# A minibinder for a SET domain-containing protein

The target is a SET domain-containing protein from the Patescibacteria group, possibly a single domain of it.

Target sequence: MKSYLSHKTEKRKSKIDNSGWGLFAKEGIKKDEIVGIKAGHIIERQEFDKRGGFSSKTGEATLQIADDFFLGPLNSKEIEDIMMSVNHSCSPNIGFMGNIIVVAMRDIKKGEELATDYVMHINYPKFNMKCLCNQKGCRKVITGQDWQNKKLQKKYGKYFSSYLRNKF

The binding site spans strands, loops and part of a helix, mixing nonpolar side chains with polar groups. The binder has 64 residues.

Starting sequence: MKKEKKLEKLIKTLSKKLGEEIEYKILKSPSGKPLVPQFLGDYPIDPIPLESAIEDFEAFLEII

Folding the sequences together gives this model.
Amino acid sequence: MKSYLSHKTEKRKSKIDNSGWGLFAKEGIKKDEIVGIKAGHIIERQEFDKRGGFSSKTGEATLQIADDFFLGPLNSKEIEDIMMSVNHSCSPNIGFMGNIIVVAMRDIKKGEELATDYVMHINYPKFNMKCLCNQKGCRKVITGQDWQNKKLQKKYGKYFSSYLRNKF
Amino acid sequence: MKKEKKLEKLIKTLSKKLGEEIEYKILKSPSGKPLVPQFLGDYPIDPIPLESAIEDFEAFLEII
């Protein structure tokens, strides 16, 4: 059980403070090119809550793909193969087409860190995170209800995960 | 039923574009929701909910 990552990517130490590893472009990536496809076990909301949600070690490697379904590892041994090491940025360069397919939102140059805005896929009221991306216009706090923000809906458009975009 | 027929049509379209037959089986989640093992060309995919699978197949068809 292993997430797909494009051969054009590699993991490096993240440029975002306290983020550990990040995903980087090691060559140019074109707009709408597939960067990765998420793997994992299906975890229903009630079970995900019991496991400690996004705050747990396995939860950090988990993607929400529907209101009540999450895709991720069930134990620490599975984390390395399933985790994509994509960090949050308020100025992202990758987003979604569908719920598990991650694509470039624009042409990406060699050396750029690949990051998404977690607003594009999280609908989880308990989620709250301080943002250290240091980008101009940083929202400082990222919540699990930010997807309802109409400006962000318009800003990211088709790159919201489908299960959220269908709610607009 | 309607969503299962939509999935069937999407898989036929995808099979034609990829030049290979795509086999699938509808499974059940612990709460009884339908899950679909997927195969997006050369990308083996773990089982995901039927509605999610339809959306990802549609997205993949747009990309290829």

All structures and binding outcomes here come from computation rather than laboratory measurement. Each design modifies the best so far, called the incumbent, and its changes are carried forward only if it becomes the new incumbent.

## The second helix and outlying positions

The first design has aspartate in place of both Lys3, which makes no steady target contact, and Ser52, which grazes the target's Ile65, Ala66 and Asn99. The pair is predicted to make a much poorer binder. No reliable complex emerges. A charge beside nonpolar residues may be costly at position 52, but either change could be responsible.

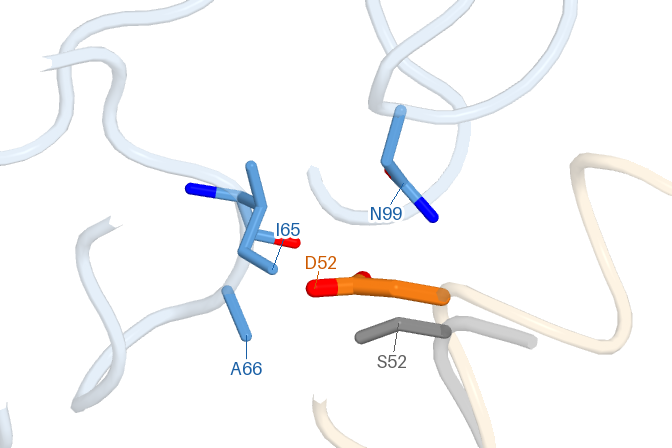
Aspartate (orange) in place of Ser52 (gray), overlaid on the earlier pose near target Ile65, Ala66 and Asn99 (blue). Each close-up shows one of several predicted models, with close polar atoms joined by dashes; a bond that most other predictions lack is treated as absent in the text.

Next come histidine in place of Pro30, which brushes target Glu44, and threonine in place of Glu55, which hydrogen-bonds to target Asn99 and Asn166 and rests against Ser162. Predicted recognition is poorer than the incumbent's. His30 still brushes Glu44, while Thr55 keeps only the Ser162 contact, and binder Leu40 loses target Ile101. Threonine may be too short to reach the asparagines.

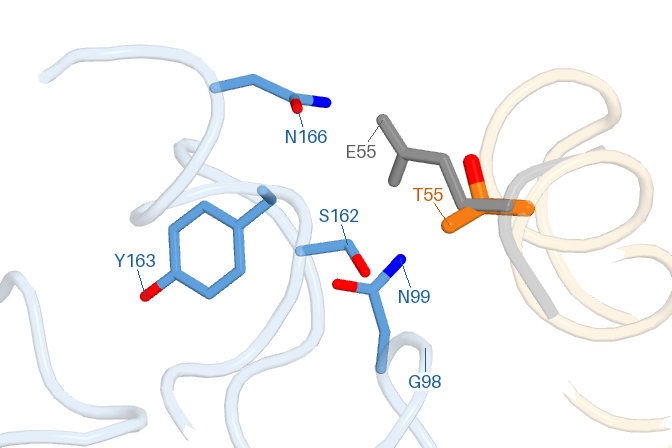
Threonine in place of Glu55, with target Asn99, Ser162 and Asn166.

Arginine in place of Ala59 alters a helix residue lying against target Met97. This variant is expected to bind far worse. It cannot be placed with confidence, perhaps because a positive charge suits neither the methionine nor the target's nearby Lys158 and Arg165.

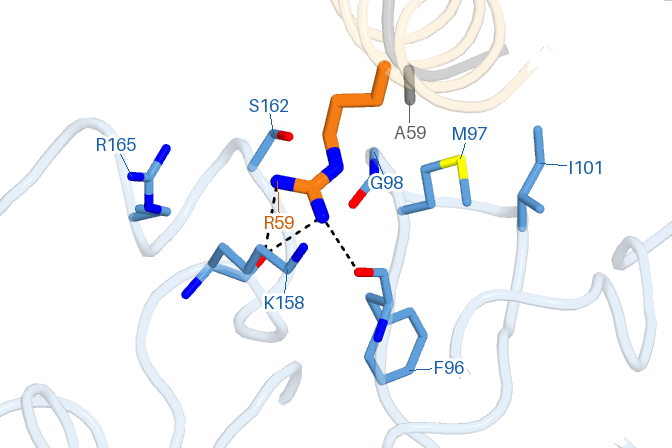
Arginine in place of Ala59, with target Met97, Lys158 and Arg165.

Glycine in place of Gln38 removes a loop side chain that only skims target Ile100. Predicted affinity is greatly improved, and this design becomes the incumbent. Gly38 makes no steady contact, but binder Leu40 now reaches target Ile37. Glycine allows backbone angles that other residues disfavor, which may let the loop settle against the target.

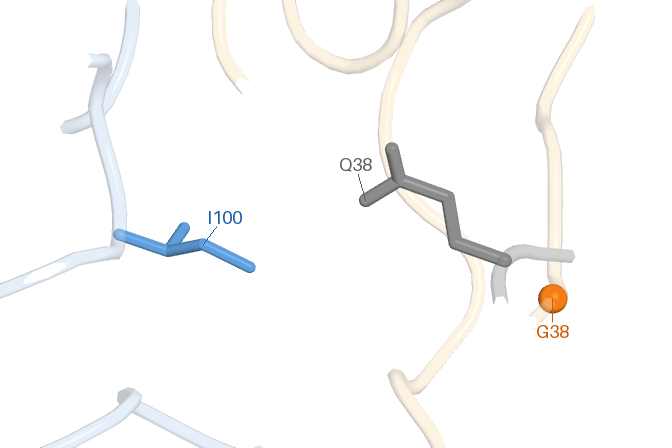
Glycine in place of Gln38, with target Ile100.

## The binding face of the second helix

The next design has leucine in place of Glu55, partner to the two target asparagines, and serine in place of Asp56. That aspartate lies against target Gly98, Asn99 and Ile100, hydrogen-bonding to the backbone of the latter two. The modelled interaction loses strength. Both positions give up their hydrogen bonds, leaving Leu55 touching Ser162 and Ser56 touching Ile100. These losses probably outweigh a new contact between binder Ile63 and target Ile101.

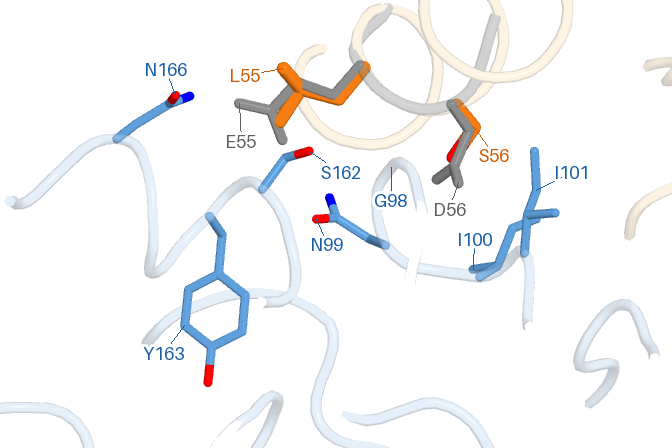
Serine in place of Asp56 and leucine in place of Glu55, with target Asn99, Ile100, Ser162 and Asn166.

Tyrosine in place of Phe60 adds a hydroxyl to a ring that meets target Ile34 and Ile101. The change is predicted to leave binding about the same, so the incumbent stays. Tyr60 retains only Ile34, suggesting that an aromatic ring against this residue is sufficient.

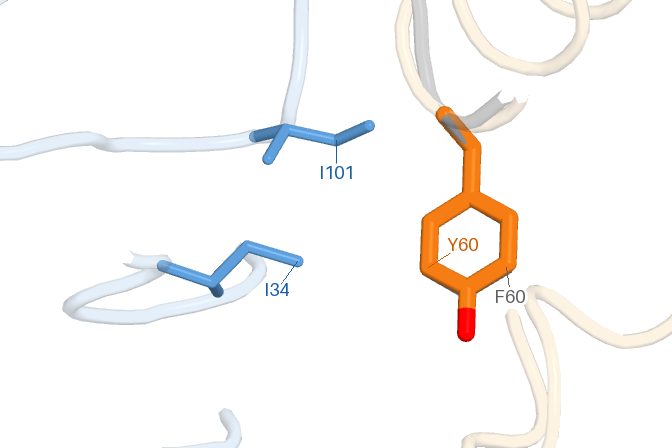
Tyrosine in place of Phe60, with target Ile34 and Ile101.

Alanine in place of Ser52 removes a hydroxyl at the fringe of target Ile65, Ala66 and Asn99. Computed recognition roughly equals the incumbent's. Ala52 still lightly touches Ile65 and Asn99, and the hydroxyl appears dispensable.

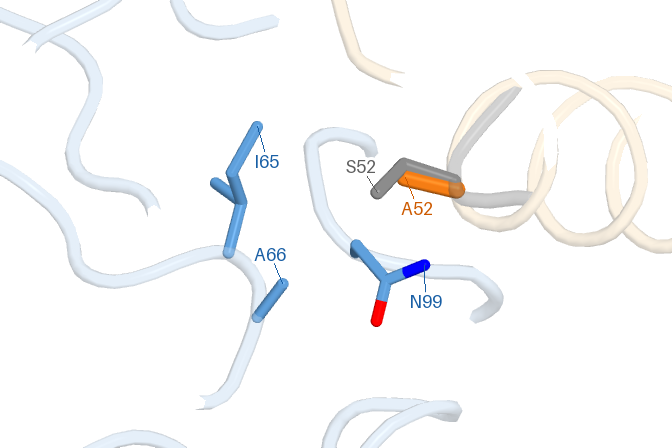
Alanine in place of Ser52, with target Ile65, Ala66 and Asn99.

Leucine in place of Asp56 exchanges the carboxylate bonded to the target's Asn99 and Ile100 backbone for a branched hydrocarbon. The variant is predicted to bind much worse. No dependable binding geometry is found. Leucine cannot accept hydrogen bonds and, being bulkier than serine, may also crowd the target loop and shield its backbone from water.

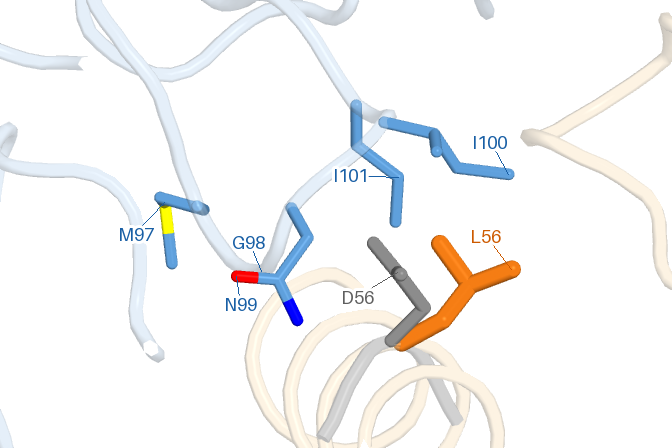
Leucine in place of Asp56, overlaid on the earlier pose near target Gly98, Asn99 and Ile100.

## The long loop and the helix together

Glutamine in place of Asp46 is paired with isoleucine in place of Ala59. Asp46 touches target Met1 and hydrogen-bonds to the Gly40 backbone, while Ala59 meets target Met97. Predicted affinity is severely compromised. Gln46 lies against target Ala39, Gly40 and Leu71 without that bond, and Ile59 adds target Ile101. Meanwhile, binder Ile48 loses Leu71 and Phe60 loses both its isoleucine partners. The larger side chains seem to gain contacts at their neighbors' expense.

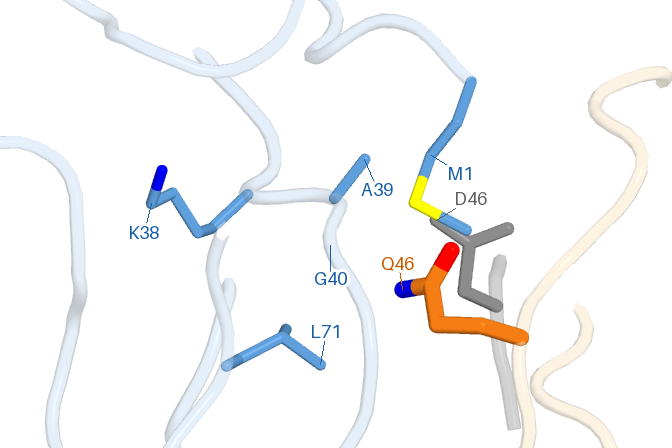
Glutamine in place of Asp46, with target Met1, Ala39, Gly40 and Leu71.

Leucine in place of Ala59 and isoleucine in place of Phe60 reshape the surface facing target Met97, Ile34 and Ile101. Together they are predicted to give a far poorer binder. Its position on the target is uncertain, so contacts offer no explanation, though nonpolar character alone seems insufficient here.

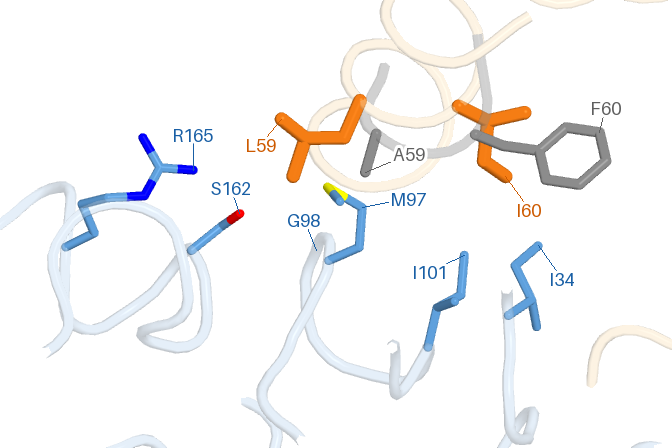
Leucine in place of Ala59 and isoleucine in place of Phe60, with target Ile34, Met97 and Ile101.

Another design has alanine in place of Leu40, which covers target Ile37 and Ile101, and serine in place of Asp46, the partner of target Met1 and Gly40. Modelled recognition is poorer than the incumbent's. Ala40 makes no steady contact, and Ser46 keeps the backbone bond but loses Met1. Binder Ile45 also loses target Ile100, although Tyr43 and Ile48 pick up target Ile34 and Ile42, respectively. Lost nonpolar packing is a plausible cause, but the changes cannot be separated.

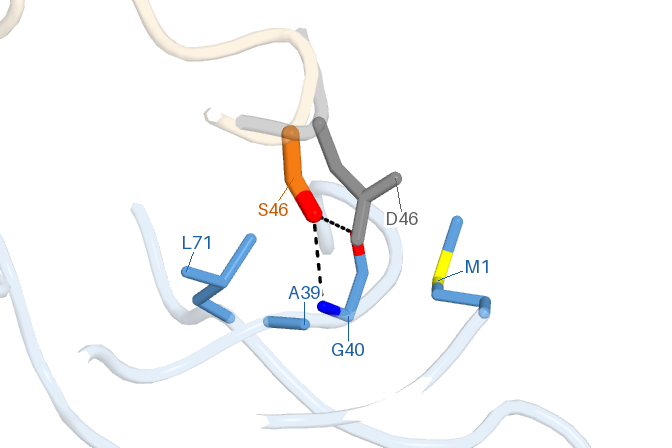
Serine in place of Asp46, with target Met1 and Gly40.

Methionine in place of Ala59 lengthens the side chain facing target Met97. The variant is expected to bind about equally well. Met59 touches both Met97 and target Gly98, so a flexible, uncharged chain apparently fits, and size alone is unlikely to explain the arginine result.

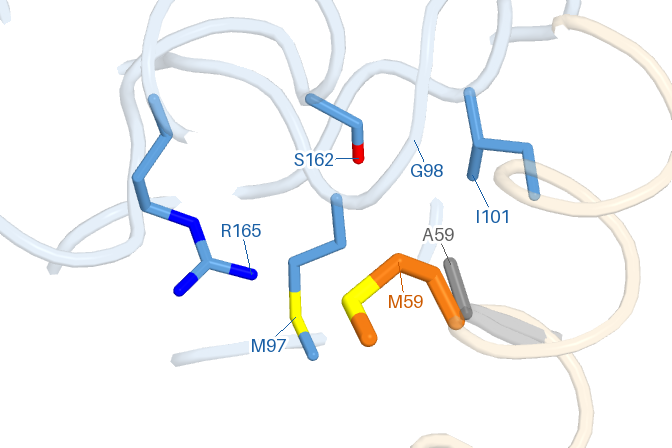
Methionine in place of Ala59, with target Met97 and Gly98.

Asparagine in place of Glu55 shortens and neutralizes the residue bonded to target Asn99 and Asn166. The computed interaction keeps about the incumbent's strength. Asn55 retains the Asn99 bond and the Ser162 contact, while binder Ser52 gains a hydrogen bond to the target's Ile65 backbone. The charge and the Asn166 bond appear expendable, though the new bond may compensate.

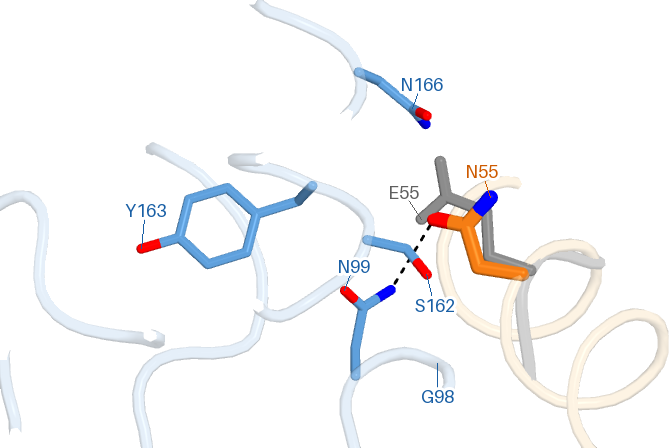
Asparagine in place of Glu55, with target Asn99, Ser162 and Asn166.

Alanine in place of Pro37, a strand residue without steady target contact, accompanies glutamine in place of Tyr43, which leans on target Tyr4 and Ile37. Predicted affinity is improved, and both changes join Gly38 in a new incumbent. Ala37 stays clear of the target and Gln43 keeps the same partners, so the contacts neither explain the gain nor assign it to one change.

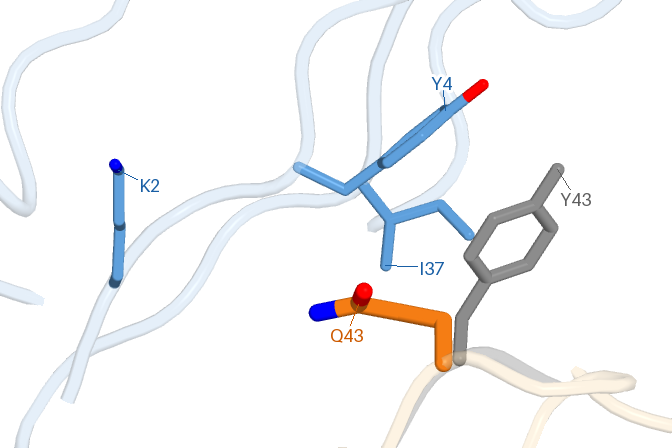
Glutamine in place of Tyr43, with target Lys2, Tyr4 and Ile37.

## Rings facing the target's nonpolar surface

Valine in place of Phe60 shrinks the side chain resting on target Ile34 and Ile101. This is predicted to make a poorer binder than the incumbent. Val60 only grazes Ile101, and binder Glu62 loses its contact with target Met97. Valine probably lacks the reach to Ile34 that phenylalanine and tyrosine share.

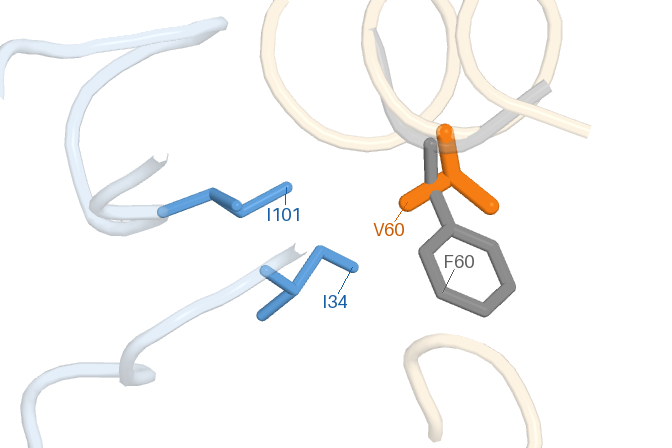
Valine in place of Phe60, with target Ile34 and Ile101.

Alanine in place of Pro49 removes a ring seated against target Ile42 and Phe69. Predicted recognition is far poorer. No well-defined complex results. Proline likely supplies both a fitted nonpolar surface and a backbone restraint that shapes the loop.

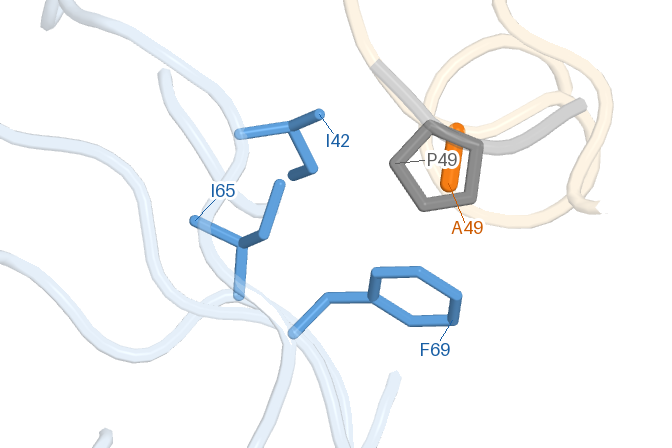
Alanine in place of Pro49, overlaid on the earlier pose near target Ile42, Ile65 and Phe69.

Phenylalanine in place of Pro47 enlarges a residue in marginal contact with target Ile42 and Leu71. The variant is expected to bind much worse. Phe47 presses against both, and against target Ile100, but the binder adopts a different pose. The added bulk or the loss of proline's rigidity may be incompatible with the earlier fit.

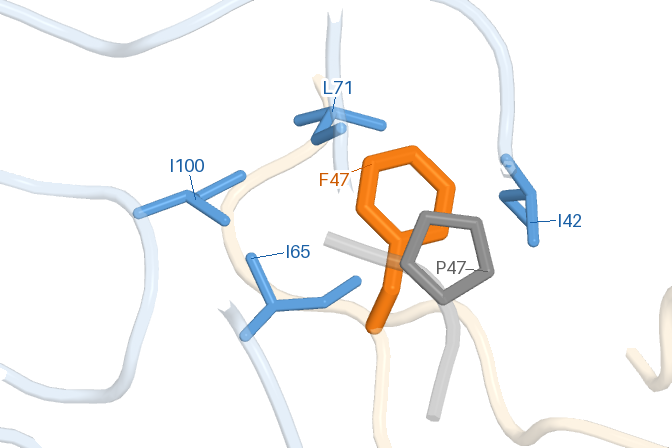
Phenylalanine in place of Pro47, with the old binder overlaid on the new pose near target Ile42, Leu71 and Ile100.

## The whole interface

The best design overall has alanine in place of Pro37, glycine in place of Gln38 and glutamine in place of Tyr43. Its interface is confidently modelled, and its predicted binding is far better than the starting design's.

Final sequence: MKKEKKLEKLIKTLSKKLGEEIEYKILKSPSGKPLVAGFLGDQPIDPIPLESAIEDFEAFLEII

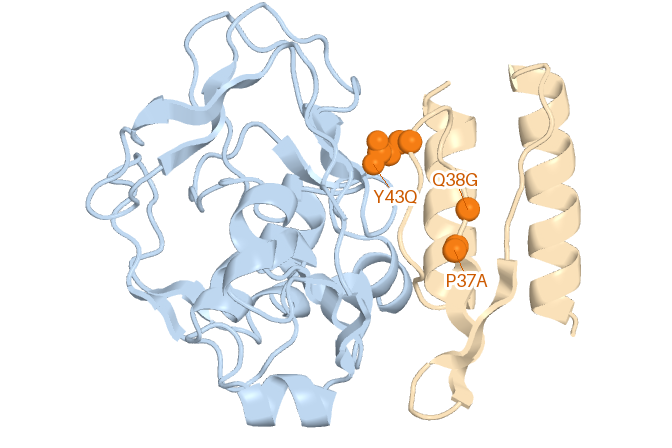
The final complex, with the target pale blue, the binder pale orange and the side chains that differ from the start as orange spheres.

The predictions favor a binder that combines fitted nonpolar packing with hydrogen bonds to the target's backbone. On the binder's helix, they favor aspartate at 56 for the backbone of target Asn99 and Ile100, glutamate or asparagine at 55 to bond with Asn99, and an aromatic ring at 60 against target Ile34. Position 59 accepts alanine or methionine, and 52 accepts serine or alanine.

In the binder's long loop, they favor glycine at 38, prolines at 47 and 49 and, less certainly, leucine at 40 and aspartate at 46. Ala37 and Gln43 are supported only as a pair. Binder Ile45, Ile48 and Ile63 add packing, and Ser29 and Ser31 hydrogen-bond to target Glu44, though none of these is varied.

The predictions argue against leucine at 56, arginine at 59, a short side chain at 60, a bulky ring at 47 and the loss of proline at 49. They also disfavor extra contacts that come at the cost of the existing fit.